Designing a minibinder for nuclear transport factor 2

The target is nuclear transport factor 2 from Rhizoctonia solani: MASPTPAQITDQLATFYYASLSGDRSQLANIYKDGSTLSWEGAQFQGPPAILEKIKAFPEGVQFKVTTKDFQICGDKMLVLVTGQLITDPNAQPLHFSQSFVLAGDGVGGFYVANDIFRLNYG

The starting binder is: NEEEKEEREEIKLLNIFIKFKQLYLRVVRKLKNPDFEEVEEQFYEVKDILEEVAEYIEEHGESEEVLEAYYDLLSIKEEFERLLERLRNQ

In silico complex, binder last:
């Protein structure tokens, strides 16, 4: 059977994630579980309510432009690395970011983001 | 035995793909200025996978899981068609 590839799944995750940041950020709760962690510039957040609170604190109107998407299969998990630009103001220089995700099975045929790391690249 | 294991893994990937497309549709319908080119690309990907699943069913018959995925993909395709029609008329 011709099934989606890991590269296609990586693209789907990135497409959904950054579309959600531009629109209805509450939809990101759908990819996390109680044990999920977000590291944002070194600060740690655990579970969908805390993670979502941080994500919703981003200024509205911020655009994310994905530059690269990479993946690796690590046993039964998938590591995803995204790099791109963060555009806060059309008159300002874009900031650069990296974000990594670990996708894990949820035990009932689905998936979730177990780990999430966001870092601005200043240099 | 190995064939059954491969099929189950392929079905898992298919279900993950379907879930992300459903999530994406929930978000993109509410965006003020969705990227038409991105939405169109996502739609064609659904069409391609739907065709592959339909060919698989025709060649190997259907299981409950594969048939459920087929109808989920068909529903997603129809939602994308409605969305693209709306965006073209703006």
């Amino acid at each position: 059977m011709a099934s989606p590839t890991p590269a296609q799944i990586t693209d789907q995750l990135a497409t959904f994630y950054y579309a959600s940041l531009s629109g209805d950020r509450s939809q990101l709760a759908n990819i996390y579980k109680d044990g999920s962690t977000l590291s944002w510039e070194g600060a740690q957040f655990q579970g969908p309510p805390a993670i979502l609170e941080k994500i919703k604190a981003f200024p509205e109107g911020v655009q994310f432009k994905v530059t690269t998407k990479d993946f690796q299969i690590c046993g039964d998990k998938m590591l995803v690395l995204v790099t791109g630009q963060l555009i806060t103001d059309p008159n300002a220089q874009p900031l650069h970011f990296s974000q990594s995700f670990v996708l894990a099975g949820d035990g009932v045929g689905g998936f979730y983001v177990a780990n999430d790391i966001f870092r601005l690249n200043y240099g | 035995n190995e064939e059954e294991k491969e099929e189950r893994e392929e079905i898992k990937l298919l279900n993950i793909f379907i879930k992300f497309k459903q999530l994406y549709l929930r978000v993109v319908r509410k965006l003020k200025n969705p990227d038409f080119e991105e939405v169109e690309e996502q739609f064609y990907e659904v069409k391609d996978i739907l065709e592959e699943v339909a060919e698989y069913i025709e060649e190997h018959g259907e299981s409950e899981e594969v048939l459920e995925a087929y109808y989920d993909l068909l529903s997603i395709k129809e939602e994308f068609e409605r969305l693209l029609e709306r965006l073209r008329n703006q």

All structures and binding outcomes here are computed predictions, and none comes from an assay.

1. Problem: F17, in the binder's first helix, rests against target P4 and Q12. What does the replacement F17W do? Solution: The modelled interface deteriorates sharply. W17 reaches target Q8 and I9 but leaves Q12, while binder K19 and F20 lose target F111. The larger ring may unsettle its neighbours, and the starting design stays.

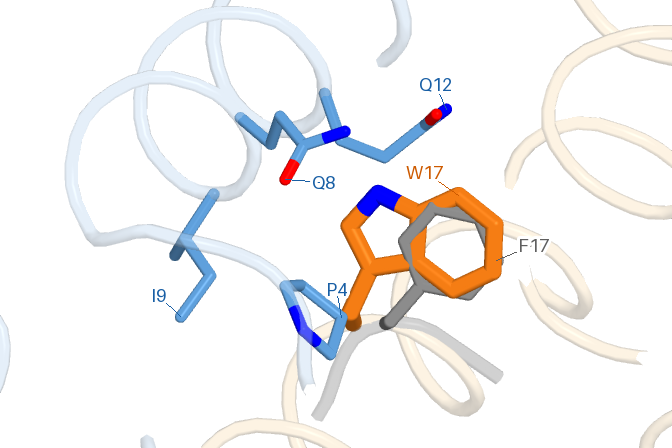
F17W beside target P4, Q8, I9 and Q12, with the old side chain gray, the new one orange and the target blue. These views use one predicted model apiece and draw its polar contacts as dashes; the text goes by what most predictions agree on, which may be fewer bonds.

2. Problem: In the binder's first helix, L14 touches target M1 and P4, K21 hydrogen-bonds to target Q12, and R26 meets target Q27. How do L14I, K21R and R26L fare together? Solution: They are predicted to be strongly deleterious. No reliable binding arrangement emerges, so the cause cannot be traced to one replacement.

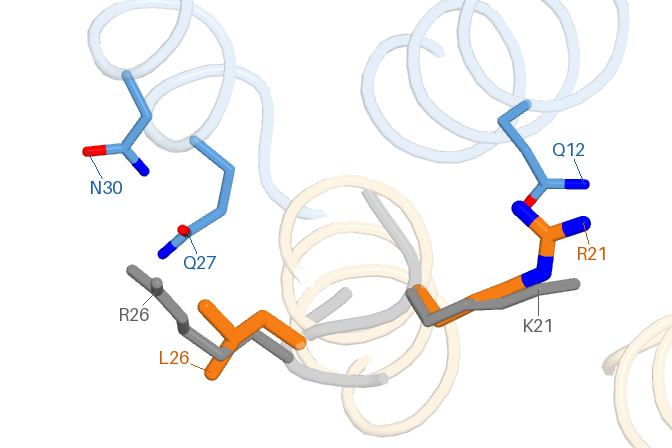
K21R and R26L, overlaid on the earlier pose, with target Q12, Q27 and N30.

3. Problem: Binder Y24 covers target T15 and A19, binder K30 has no lasting contact, and binder E45 hydrogen-bonds to target Q12 near the like-charged D11. What follows from Y24V, K30N and E45Y? Solution: The modelled interface deteriorates badly, and the binder's placement becomes uncertain. Losing the broad ring at 24 may outweigh any relief of charge repulsion, though neither is tested alone.

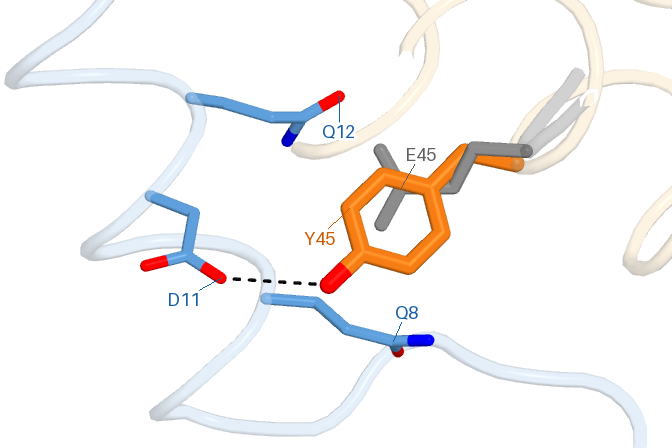
E45Y with target Q8, D11 and Q12.

4. Problem: Binder L23 lies against target F16 and N30, Q42 bonds to target Q12 and touches T15, and Y56 meets target M1. What happens with L23N, Q42A and Y56M? Solution: The prediction is strongly deleterious, with no dependable pose. A polar group beside target F16 and a shortened side chain at 42 are both plausible causes.

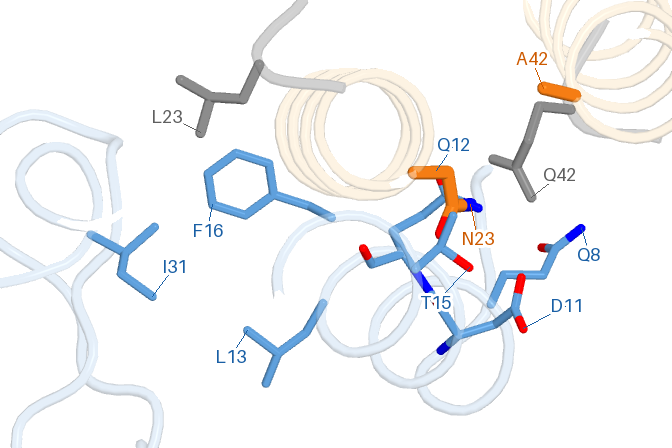
L23N and Q42A, overlaid on the earlier pose, with target residues including Q12, T15 and F16.

5. Problem: Binder F17 contacts target P4 and Q12, L23 contacts target F16 and N30, and E38 contacts target T15. What is the effect of F17L, L23I and E38S? Solution: A large deterioration of the modelled interface leaves the binder without a clear position. Each replacement shrinks or reshapes a contacting side chain, so any could contribute.

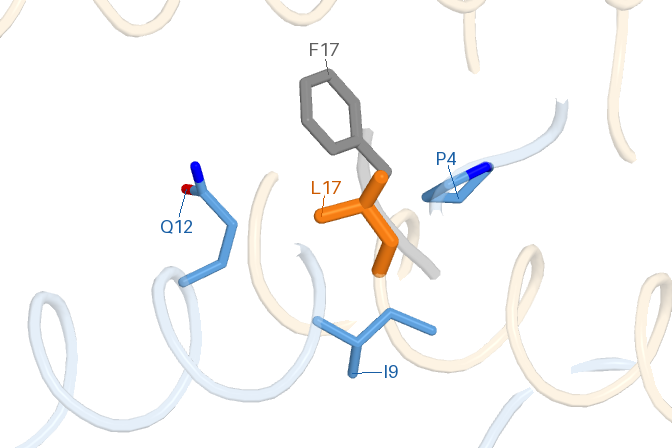
F17L with target P4, I9 and Q12.

6. Problem: Binder L13 grazes target S3, P4 and I9, F17 sits on target P4 and Q12, and Y56 on target M1. How does a design with L13K, F17H and Y56F compare? Solution: The set is predicted to be highly deleterious, and its docking is uncertain. Lysine and histidine may be too polar for the patch around target P4 and I9.

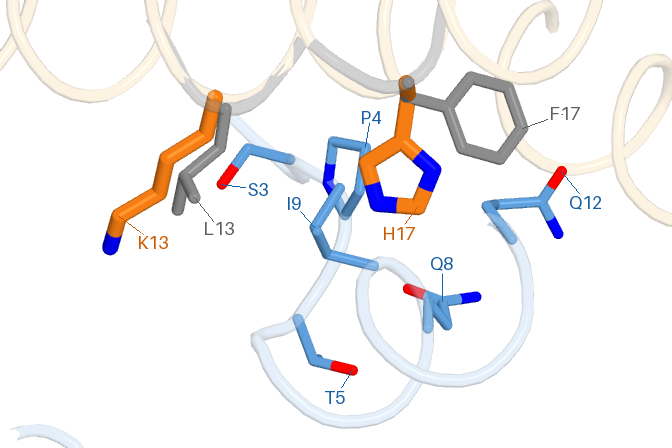
F17H and L13K, overlaid on the earlier pose, with target residues including P4, I9 and Q12.

7. Problem: Binder L14 nestles against M1 and P4 at the target's N-terminus. What does L14F do alone? Solution: The modelled interface deteriorates greatly, and no convincing complex appears. Phenylalanine keeps the hydrophobic character, so its bulk or rigid shape is the likelier problem.

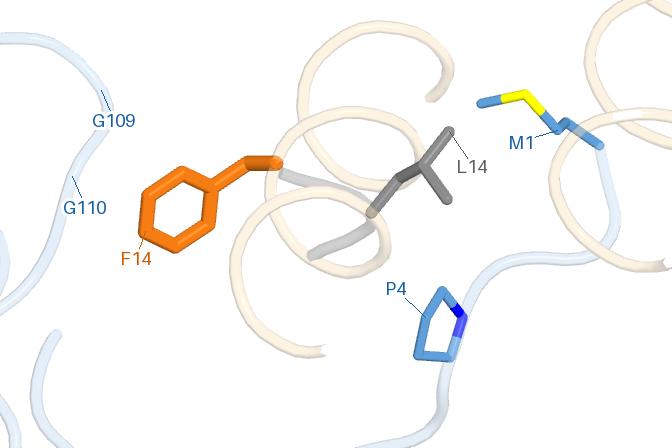
L14F, overlaid on the earlier pose, with target M1, P4, G109 and G110.

8. Problem: K12, in the binder's first helix, makes no consistent contact with the target. What comes of K12Y? Solution: It is predicted to be strongly deleterious, leaving the pose unresolved. With no steady contact to lose, the contacts offer no explanation.

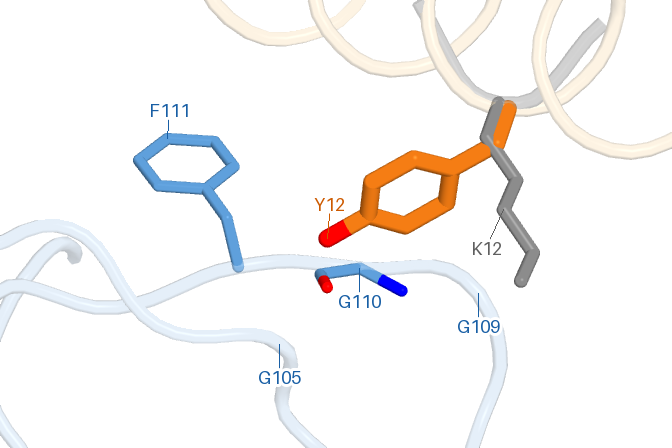
K12Y, overlaid on the earlier pose, with target G105, G109, G110 and F111.

9. Problem: Binder F17 touches target P4 and Q12, E45 bonds to target Q12, and Y56 touches target M1. What do F17M, E45L and Y56H bring? Solution: The modelled interface deteriorates markedly. M17 and H56 keep the old partners, L45 only brushes target Q8, and binder residues 21, 42 and 45 all lose their hydrogen bonds to Q12. That loss cannot be separated from the effect of removing the ring at 17.

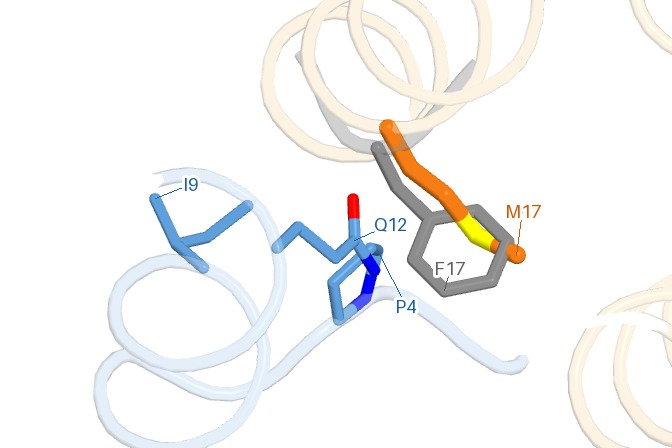
F17M with target P4, I9 and Q12.

10. Problem: Q42, in the binder's second helix, hydrogen-bonds to target Q12 and leans on T15. How does Q42S fare? Solution: This replacement is predicted to be very deleterious and yields no trustworthy pose. Serine is polar but, like the alanine in design 4, probably too short to reach the target.

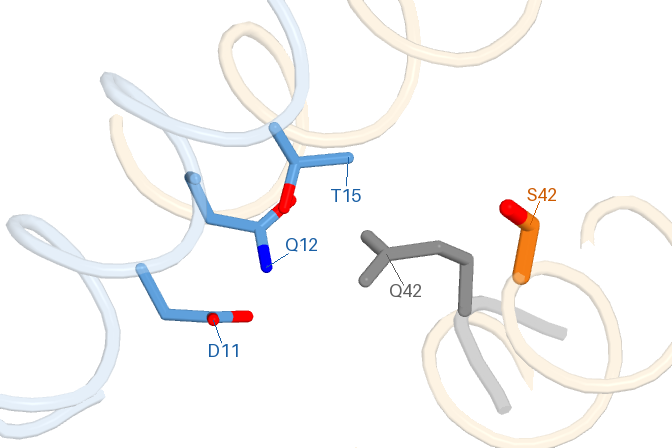
Q42S, overlaid on the earlier pose, with target D11, Q12 and T15.

11. Problem: Binder L23 fits against target F16 and N30. What changes with L23F? Solution: The modelled interface deteriorates severely. F23 keeps both partners and adds target I31, so the contacts do not account for the result. The site may simply suit leucine's shape.

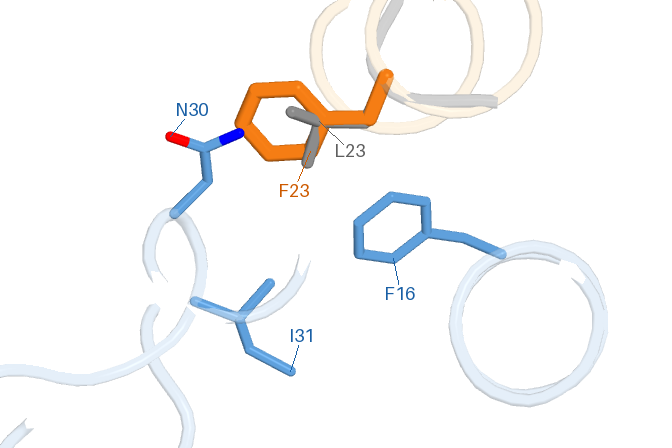
L23F with target F16, N30 and I31.

12. Problem: Binder K21 bonds to target Q12, Y56 touches target M1, and S75, in the third helix, has no regular target contact. What about K21I, Y56F and S75E? Solution: The combination is predicted to be deleterious, though less so than the earlier ones. I21 touches Q12 without a hydrogen bond, F56 keeps M1, and E75 finds no partner. The cause is unclear, and the starting design remains the best design so far.

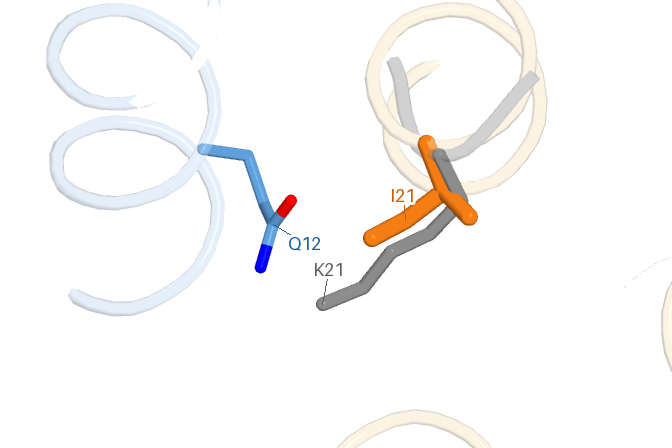
K21I with target Q12.

13. Problem: Binder F20 packs against target Q12, L13, F16 and F111, K21 bonds to target Q12, and F43, in the second helix, has no stable target contact. What results from F20L, K21A and F43Y? Solution: The modelled interface improves, and all three replacements enter the best design so far. L20 gives up target F16, which binder Y24 now reaches. A21 hardly meets Q12, Y43 stays off the target, and binder E45 gains target Q8. The hydrogen bonds to Q12 from positions 21, 42 and 45 vanish, so they appear dispensable here. Smaller side chains may let the helix settle better, but no single replacement can be credited.

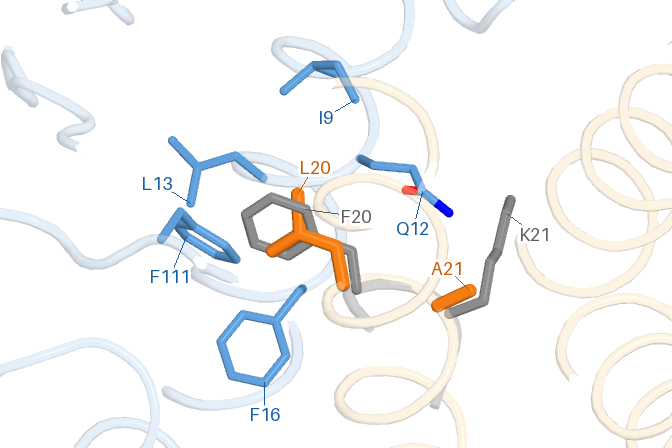
F20L and K21A with target I9, Q12, L13, F16 and F111.

14. Problem: E38, in the binder's second helix, lies against target T15. What does E38Q do to the best design so far? Solution: It is predicted to be strongly deleterious, with no well-defined pose. Glutamine is nearly the same size, which points to the lost charge, although the contact with T15 does not explain why charge would matter.

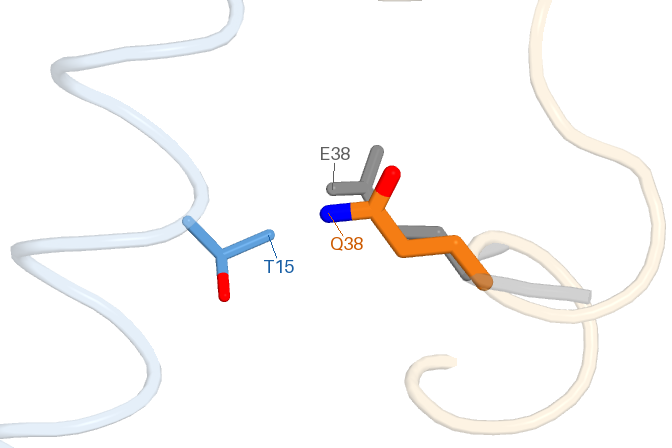
E38Q, overlaid on the earlier pose, with target T15.

15. Problem: Binder F17 now touches target P4, I9 and Q12. How does F17W fare in this setting? Solution: The replacement is predicted to be beneficial and joins the best design so far. W17 keeps all three partners and adds target Q8. Binder Q42 regains its bond to Q12, and binder L14 and V53 gain target M1, while E10 loses target S3. The contrast with design 1 suggests that the smaller L20 and A21, one helical turn away, make room for the larger ring.

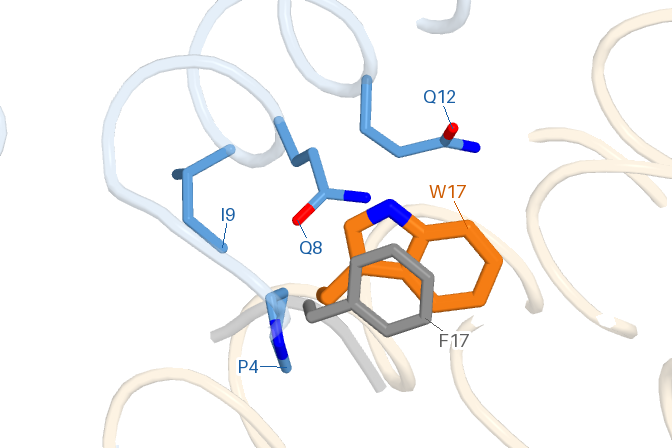
F17W with target P4, Q8, I9 and Q12.

16. Problem: A21, within the binder's first helix, makes only glancing contact with target Q12. What follows from A21P? Solution: The modelled interface deteriorates substantially. P21 still skims Q12 and binder Q42 gains a bond to target D11, but binder E10 and L14 lose target M1. Proline lacks the backbone NH that a helix needs, so a distortion probably shifts these distant contacts.

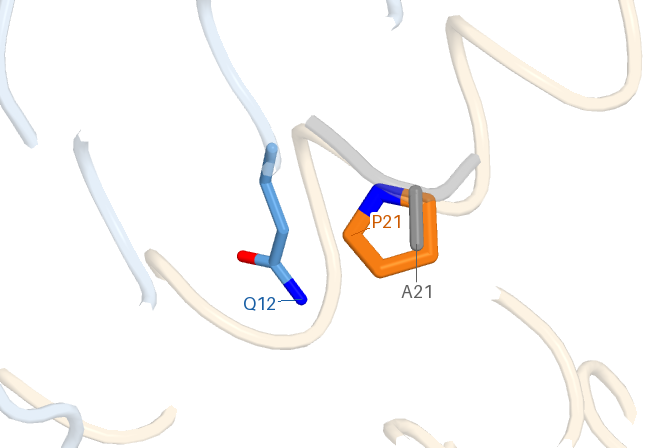
A21P with target Q12.

17. Problem: Binder K12 has no settled contact, L14 touches target M1 and P4, and E38 touches target T15. What do K12Y, L14F and E38Q do together? Solution: The trio is predicted to be strongly deleterious, as each was alone. Y12 only skirts the target around G110 and F111, Q38 keeps T15, and F14 trades M1 for S3. Binder E10 loses its bond to the M1 backbone, V53 loses M1, and W17 loses target I9. The ring at 14 may displace the target's N-terminus.

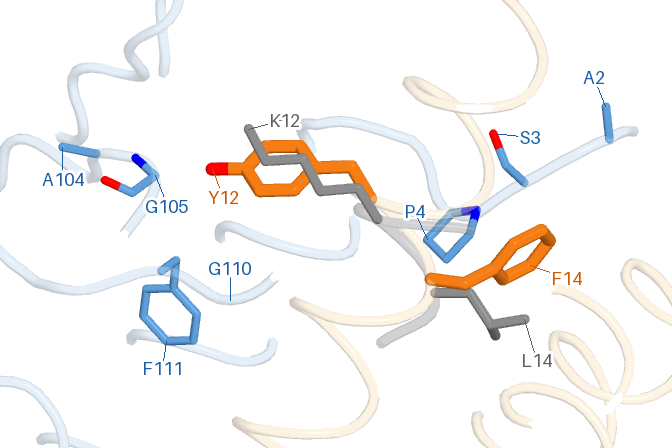
L14F and K12Y with target residues including S3, P4, G110 and F111.

The best design overall is design 15, carrying F17W, F20L, K21A and F43Y, and its modelled interface is greatly improved over the start: NEEEKEEREEIKLLNIWIKLAQLYLRVVRKLKNPDFEEVEEQYYEVKDILEEVAEYIEEHGESEEVLEAYYDLLSIKEEFERLLERLRNQ

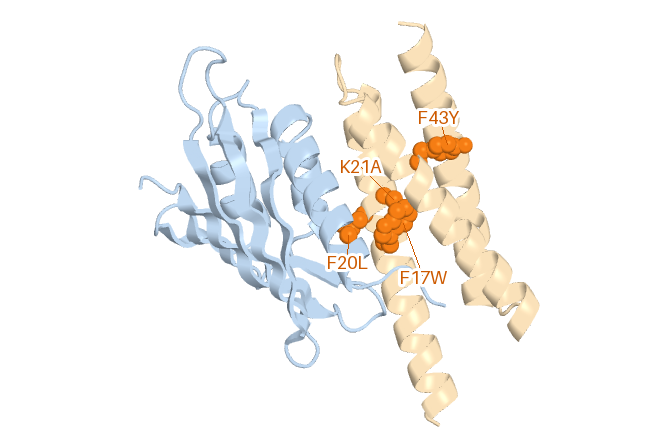
The final complex, with the target pale blue, the binder pale orange and side chains that differ from the start as orange spheres.

Against this target, the predictions favor a largely hydrophobic face on the binder's first helix. L14 covers target M1 and P4, W17 spans target P4, Q8, I9 and Q12, and I16 and L20 meet target F111. Further along, L23, Y24 and V27 surround target F16. Tryptophan at 17 is favored only in the background with leucine at 20, alanine at 21 and tyrosine at 43.

At the edges, the predictions favor long polar side chains: binder E10 bonding to the target's M1 backbone, Q42 reaching target Q12 and T15, and E38 beside T15. They disfavor phenylalanine at 14 or 23, tyrosine at 12, proline at 21, a short side chain at 42 and glutamine at 38. A good fit among neighbouring side chains appears to count for more than added contacts or hydrogen bonds.